# Editing a minibinder against a Synchytrium Pop8-like protein

The binder covers a mostly helical surface on its target, the Ribonucleases P/MRP subunit Pop8-like domain-containing protein from Synchytrium. Hydrophobic and small polar side chains fill this patch, with charged groups and a histidine-bearing loop alongside.

Target sequence: MATERIILNTPKWYYLSVSLISDPPHPLDELYFRNAMSMALREAFGISGMSTPLDLLRFDHQAQHAFIRIPQVYLIQVQSALTLLHSLDDRTCRFHVHQVSAHLMSLAVDNRVIRV

Starting binder, 64 residues in three helices: DPYEKLKKNYKNMSKEEVIEDAEERLEKLKELREEVDPEKQEPTAEMIDKYIDALERILEEYRQ

Modelled complex:
């Protein structure tokens, strides 16, 4: 069937469960949490890192936790950048990537068990 | 320079805090590095390798 072409290049998405810990504690709003992830990419990979697509799907202000979605091709780049961040605006901070999954429902189940 | 960035970040931390922090980050980076295609030269793989080297240097210095 000509209309049933298999699309072999469909973007594959990954979902990450991520939290931010600051010392001393300094909870960020959603926009600033997104900016912190962008700054981590800039610190690790320069200006090219800032163009990395990142979708923030859900944000819990009290837990300082987010579910994010990224294309598979950026999975290693994003995890590396989040792993490397030590400070933001002269405050000591650290991201934790709790889980990585191709299926958002897997993160929702594990999130009920994971403590930030 | 990854080494100098890390060294600056660790200046205000105790020896034991630095070792614990660096070991944890190093372990994660090595896991990620194994997921990169070893037949391709990627800017990401090169950057991870530089940070692994830098973290190993930091650990060697602090464990003495």

Binder helix 2 lies along target I76, Q79, S80, T83 and L84 and reaches target H86 and R94. Helix 1 meets target E43 and H86, while helix 3 extends the footprint to target F45.

All structures and statements about binding here come from computation, not experiment. Each round edits the incumbent, the best design so far, and is judged against it.

## Round 1: R25D and Y51M

Binder R25 hydrogen-bonds to target H86 and the backbone of T83 and L85, while binder Y51 rests against target L84. The variant is expected to be a weaker binder and is set aside.

D25 forms a salt bridge with target R94, and M51 touches target A44 and L84. These contacts probably cannot replace the arginine's hydrogen bonds, although either edit could be responsible.

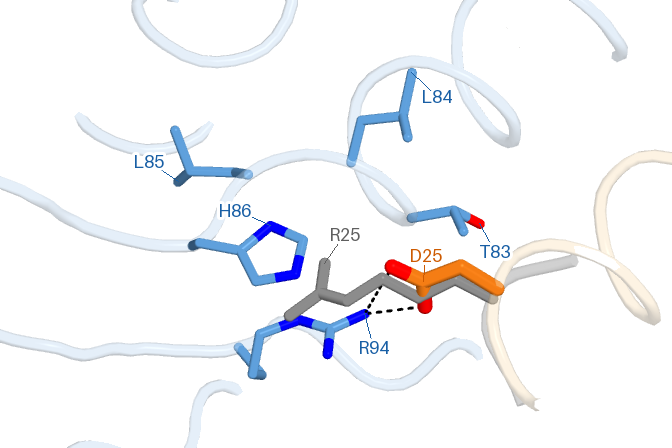
R25D beside target T83, L84, L85, H86 and R94, with the old side chain gray, the new one orange and target residues blue. Here and below, any dashes link polar atoms that lie close in one sampled model; only those that persist from model to model count as bonds in the text.

## Round 2: E24Q, K28Q, L29F and I48V

Binder E24 pairs with target R94, K28 touches target T83, L29 spans target S80, T83 and L84, and I48 meets target S80. Together the edits are predicted to be severely damaging, so the incumbent stays.

No reliable bound structure emerges. Phenylalanine may crowd the target helix, but the four effects cannot be separated.

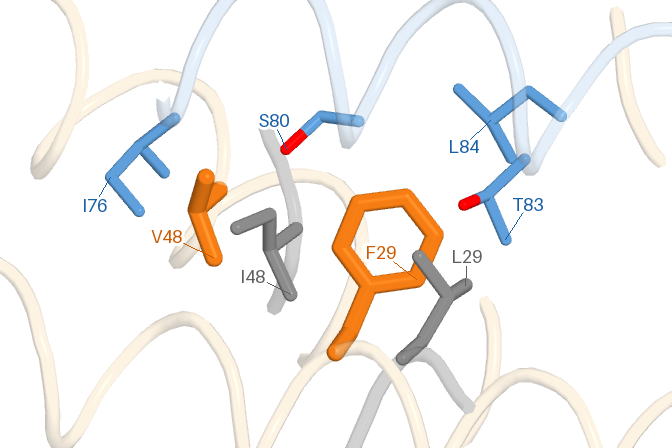
L29F and I48V with target I76, S80, T83 and L84.

## Round 3: D1S

Binder D1 has no lasting contact with the target. Serine is predicted to be tolerated, with essentially no change, and is not adopted. It also stays clear of the target, which likely explains the result.

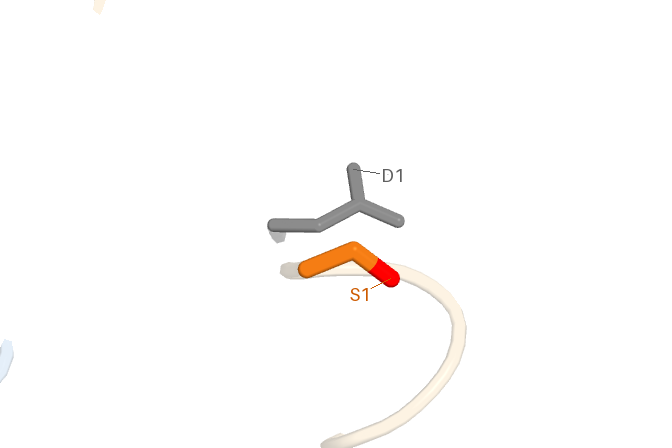
D1S, with no target residue near enough to draw.

## Round 4: R25Y and K28E

Binder R25 and K28 both lie against target T83, with the arginine also bonding to the backbone. The pair is expected to reduce affinity sharply and is dropped.

The variant cannot be placed with confidence. Tyrosine plausibly fails to reproduce the multiple hydrogen bonds of arginine's guanidinium group.

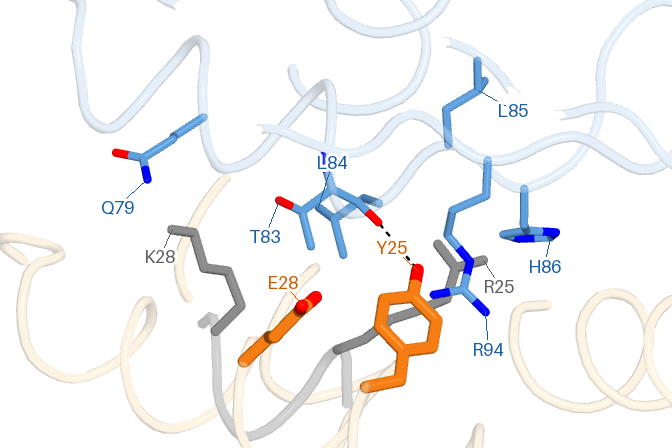
R25Y and K28E with target Q79, T83, L84, L85, H86 and R94.

## Round 5: E35V and I48Y

Binder E35 grazes target I76, and binder I48 sits against target S80. A far weaker binder is expected, leaving the incumbent unchanged.

The binding geometry is uncertain. Because serine is small, position 48 may lie close to the target backbone, with little room for tyrosine.

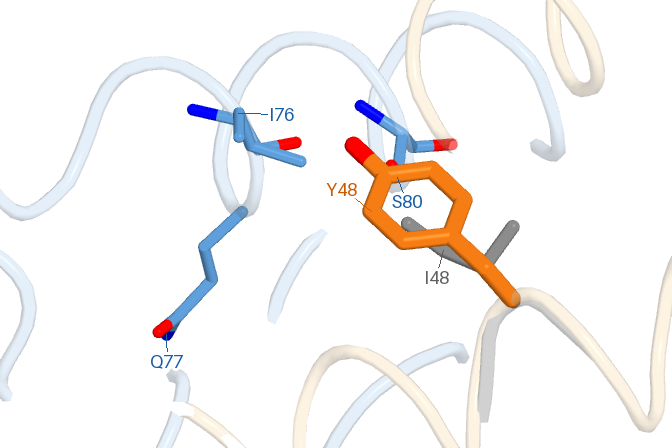
I48Y, superimposed on the earlier design's pose, near target I76, Q77 and S80.

## Round 6: D21E and L29H

Binder D21 hydrogen-bonds to target H86 and pairs with target R94, while binder L29 covers target S80, T83 and L84. The combination is predicted to be highly damaging and is discarded.

There is no dependable complex to inspect. Burying a polar histidine could be costly, and the longer glutamate might misplace its charge.

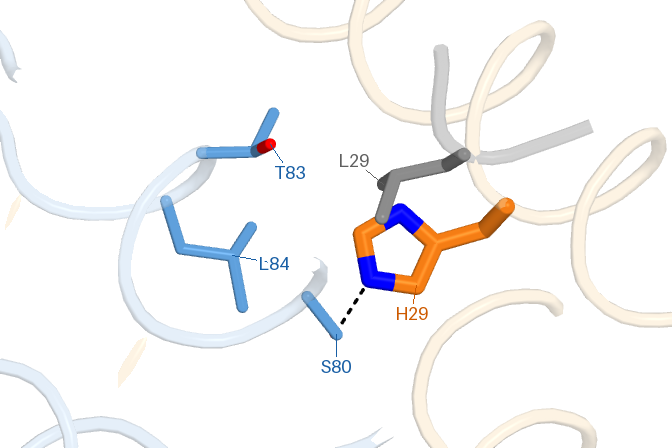
L29H with target S80, T83 and L84.

## Round 7: K28I and I48L

Binder K28 contacts target T83, and binder I48 contacts target S80. These edits are expected to enhance affinity, and both enter the incumbent.

I28 keeps the contact with target T83, while L48 only brushes target I76 and S80. Binder M47 gains target L84, and binder T44 loses target Q77. Isoleucine may suit the threonine's methyl group better than lysine does, or leucine may let helix 3 settle differently; neither is tested alone.

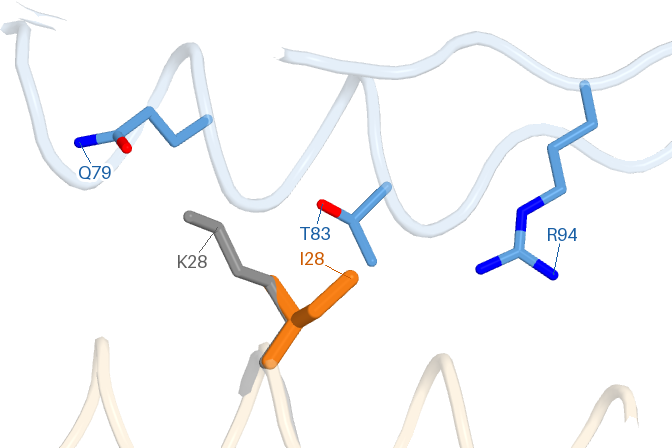
K28I with target Q79, T83 and R94.

## Round 8: E35K and L48A

In the incumbent, E35 leans on target I76, and L48 lightly touches target I76 and S80. Affinity is expected to fall steeply, so neither edit is kept.

K35 still reaches target I76, but A48 makes no persistent contact, and binder L29 loses target T83 and L84. Alanine may leave a cavity that unsettles neighboring side chains.

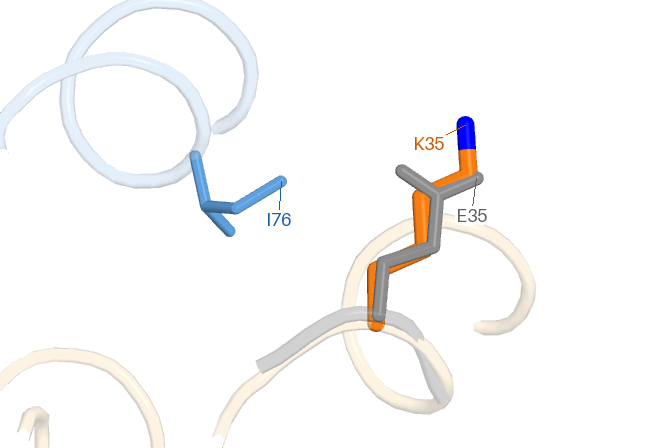
E35K beside target I76.

## Round 9: R25W and L29N

Binder R25 bonds to the backbone of target T83 and L85, and binder L29 lies across target S80, T83 and L84. The result is expected to be a much weaker binder, and the incumbent stands.

Its placement is unresolved. Removing backbone hydrogen bonds and an adjacent hydrophobic contact together probably undermines the center of the interface.

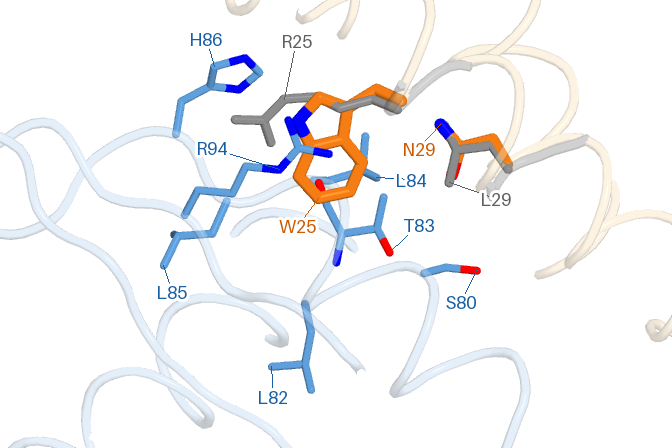
R25W and L29N, overlaid on the earlier design's pose, with target S80, T83, L84, L85, H86 and R94.

## Round 10: L6F, V36A, Q41N and Y62K

Binder L6 skims target H86, and V36 contacts target I76; binder Q41 and Y62 have no stable target partners. The set is predicted to be advantageous, and all four edits are carried forward.

F6 lies against target L84 and H86, while A36 and N41 just reach target I76 and V73, respectively. Binder Y51 gains a hydrogen bond to the backbone of target A44, binder T44 regains target Q77, and binder M47 loses target L84. The phenyl ring's broader coverage is a plausible cause, but the gain belongs to the set.

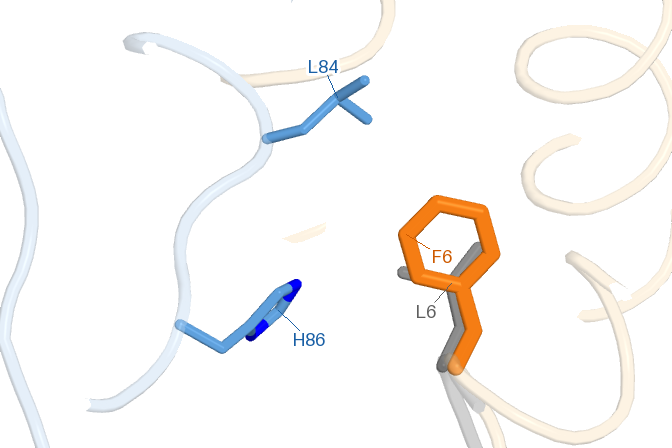
L6F with target L84 and H86.

## Round 11: A36E and L48F

Binder A36 grazes target I76, and L48 rests on target S80. The edits are expected to reduce affinity greatly and are rejected.

E36 remains marginal, and F48 touches target I76 and S80. New contacts appear elsewhere, but binder K5 loses its backbone bond to target E43, Y10 leaves target H86, and T44 leaves target I76. The ring may wedge the binder into a poorer fit.

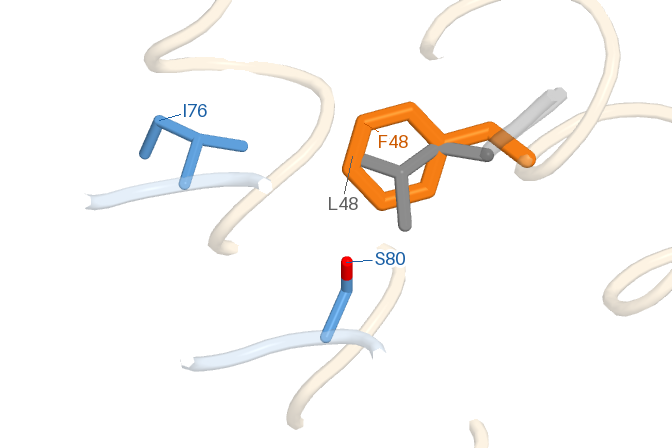
L48F with target I76 and S80.

## Round 12: P43Y

Binder P43, in helix 3, makes no consistent contact with the target. With tyrosine there, the design is expected to be a stronger binder and becomes the incumbent.

Y43 lies against target F45. This edit stands alone, so it earns the credit. The likely reason is that the two aromatic rings bury additional surface, though removing proline may also affect the helix.

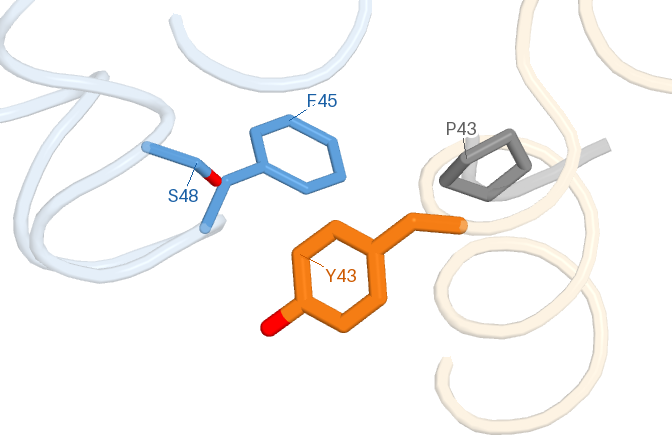
Binder edit P43Y with target F45 and S48.

## Round 13: K5E and L48M

Binder K5 forms a salt bridge and a backbone hydrogen bond with target E43, while L48 meets target S80. The pair is predicted to be very damaging and is not retained.

E5 loses both interactions and merely brushes target H86. M48 contacts target I76 and S80, while binder T44 loses target I76. Repulsion between the glutamates is a likely cost, and methionine may add another.

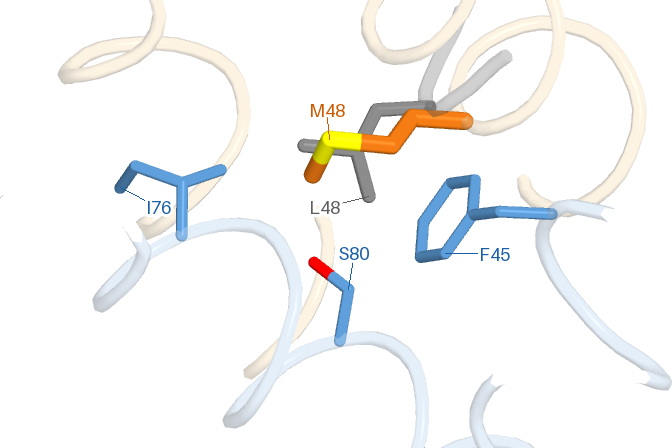
L48M with target F45, I76 and S80.

## Round 14: N9S and L32H

Binder N9 touches target H86, and L32 nestles among target I76, Q79 and S80. A large loss of affinity is expected, so the incumbent holds.

S9 keeps its contact, but H32 retains only target Q79. Binder K5, Y10 and T44 suffer the same losses as in round 11. Histidine probably matches this partly hydrophobic site poorly.

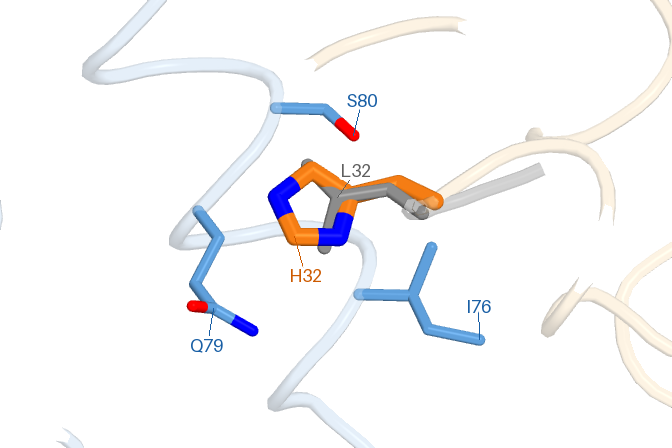
L32H with target I76, Q79 and S80.

## Round 15: K5R

Binder K5 engages both the side chain and backbone of target E43. Arginine is predicted to be tolerated without clear benefit, and lysine stays.

R5 preserves both interactions and adds a bond to the backbone of target L84, while binder N9 and Y10 gain hydrogen bonds to target H86. Keeping the positive charge may be what matters; the contacts do not explain why the extra bonds bring no gain.

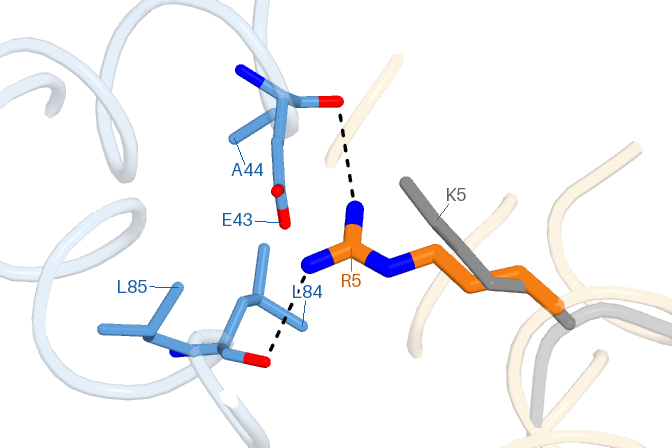
K5R with target E43, A44, L84 and L85.

## Round 16: I28G and L32I

Binder I28 covers target T83, and L32 contacts target I76, Q79 and S80. This variant is expected to be a far weaker binder and is set aside.

G28 no longer engages the target, and I32 loses target S80. Both edits remove contact, and glycine may also destabilize helix 2.

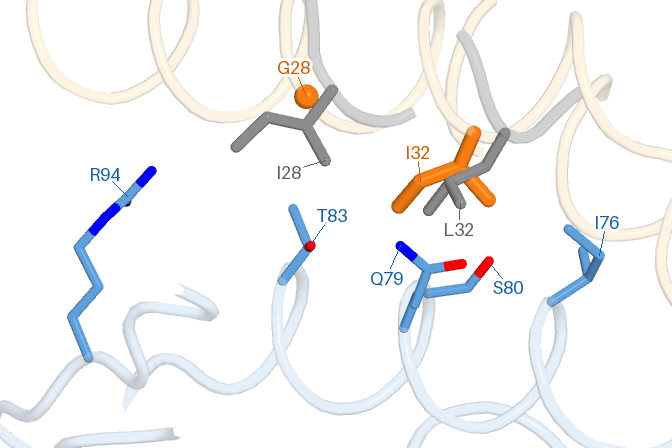
L32I and I28G with target I76, Q79, S80, T83 and R94.

## The final design and what the target wants

The best design carries L6F, K28I, V36A, Q41N, P43Y, I48L and Y62K. Its interface is confidently modelled, and it is expected to be a much stronger binder than the starting design.

Final sequence: DPYEKFKKNYKNMSKEEVIEDAEERLEILKELREEADPEKNEYTAEMLDKYIDALERILEEKRQ

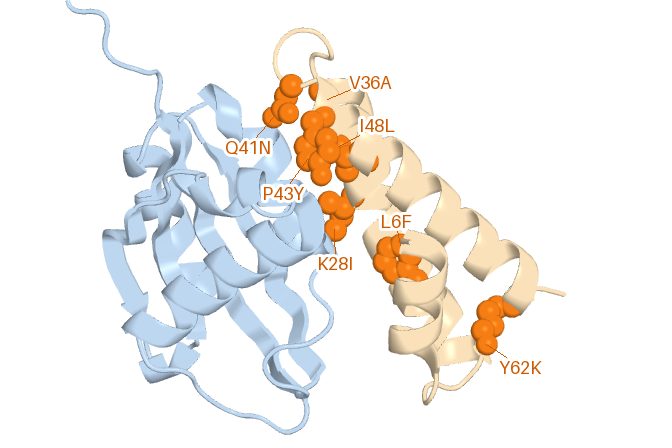
The final complex, with the target pale blue, the binder pale orange and side chains that differ from the start as orange spheres.

The predictions favor an aliphatic center, with binder I28, L29, L32 and L48 against the target helix running through I76 to L84. Aromatic side chains suit its flanks: binder F6 against target L84 and H86, Y43 against target F45, and Y51 against target A44 and L84. Of these, only Y43 is supported by an isolated edit.

The favored polar anchors are binder R25, bonded to the backbone of target T83 and L85, and lysine or arginine at binder position 5, facing target E43. Binder D21 and E24 complement target R94.

The predictions argue against replacing binder R25, reversing the charge at position 5, putting polar residues at 29 or 32, using glycine at 28, or placing aromatic rings at 29 or 48. Variants with alanine, valine or methionine at 48 also fare poorly. All these cautions come from combined edits, so each is an inference.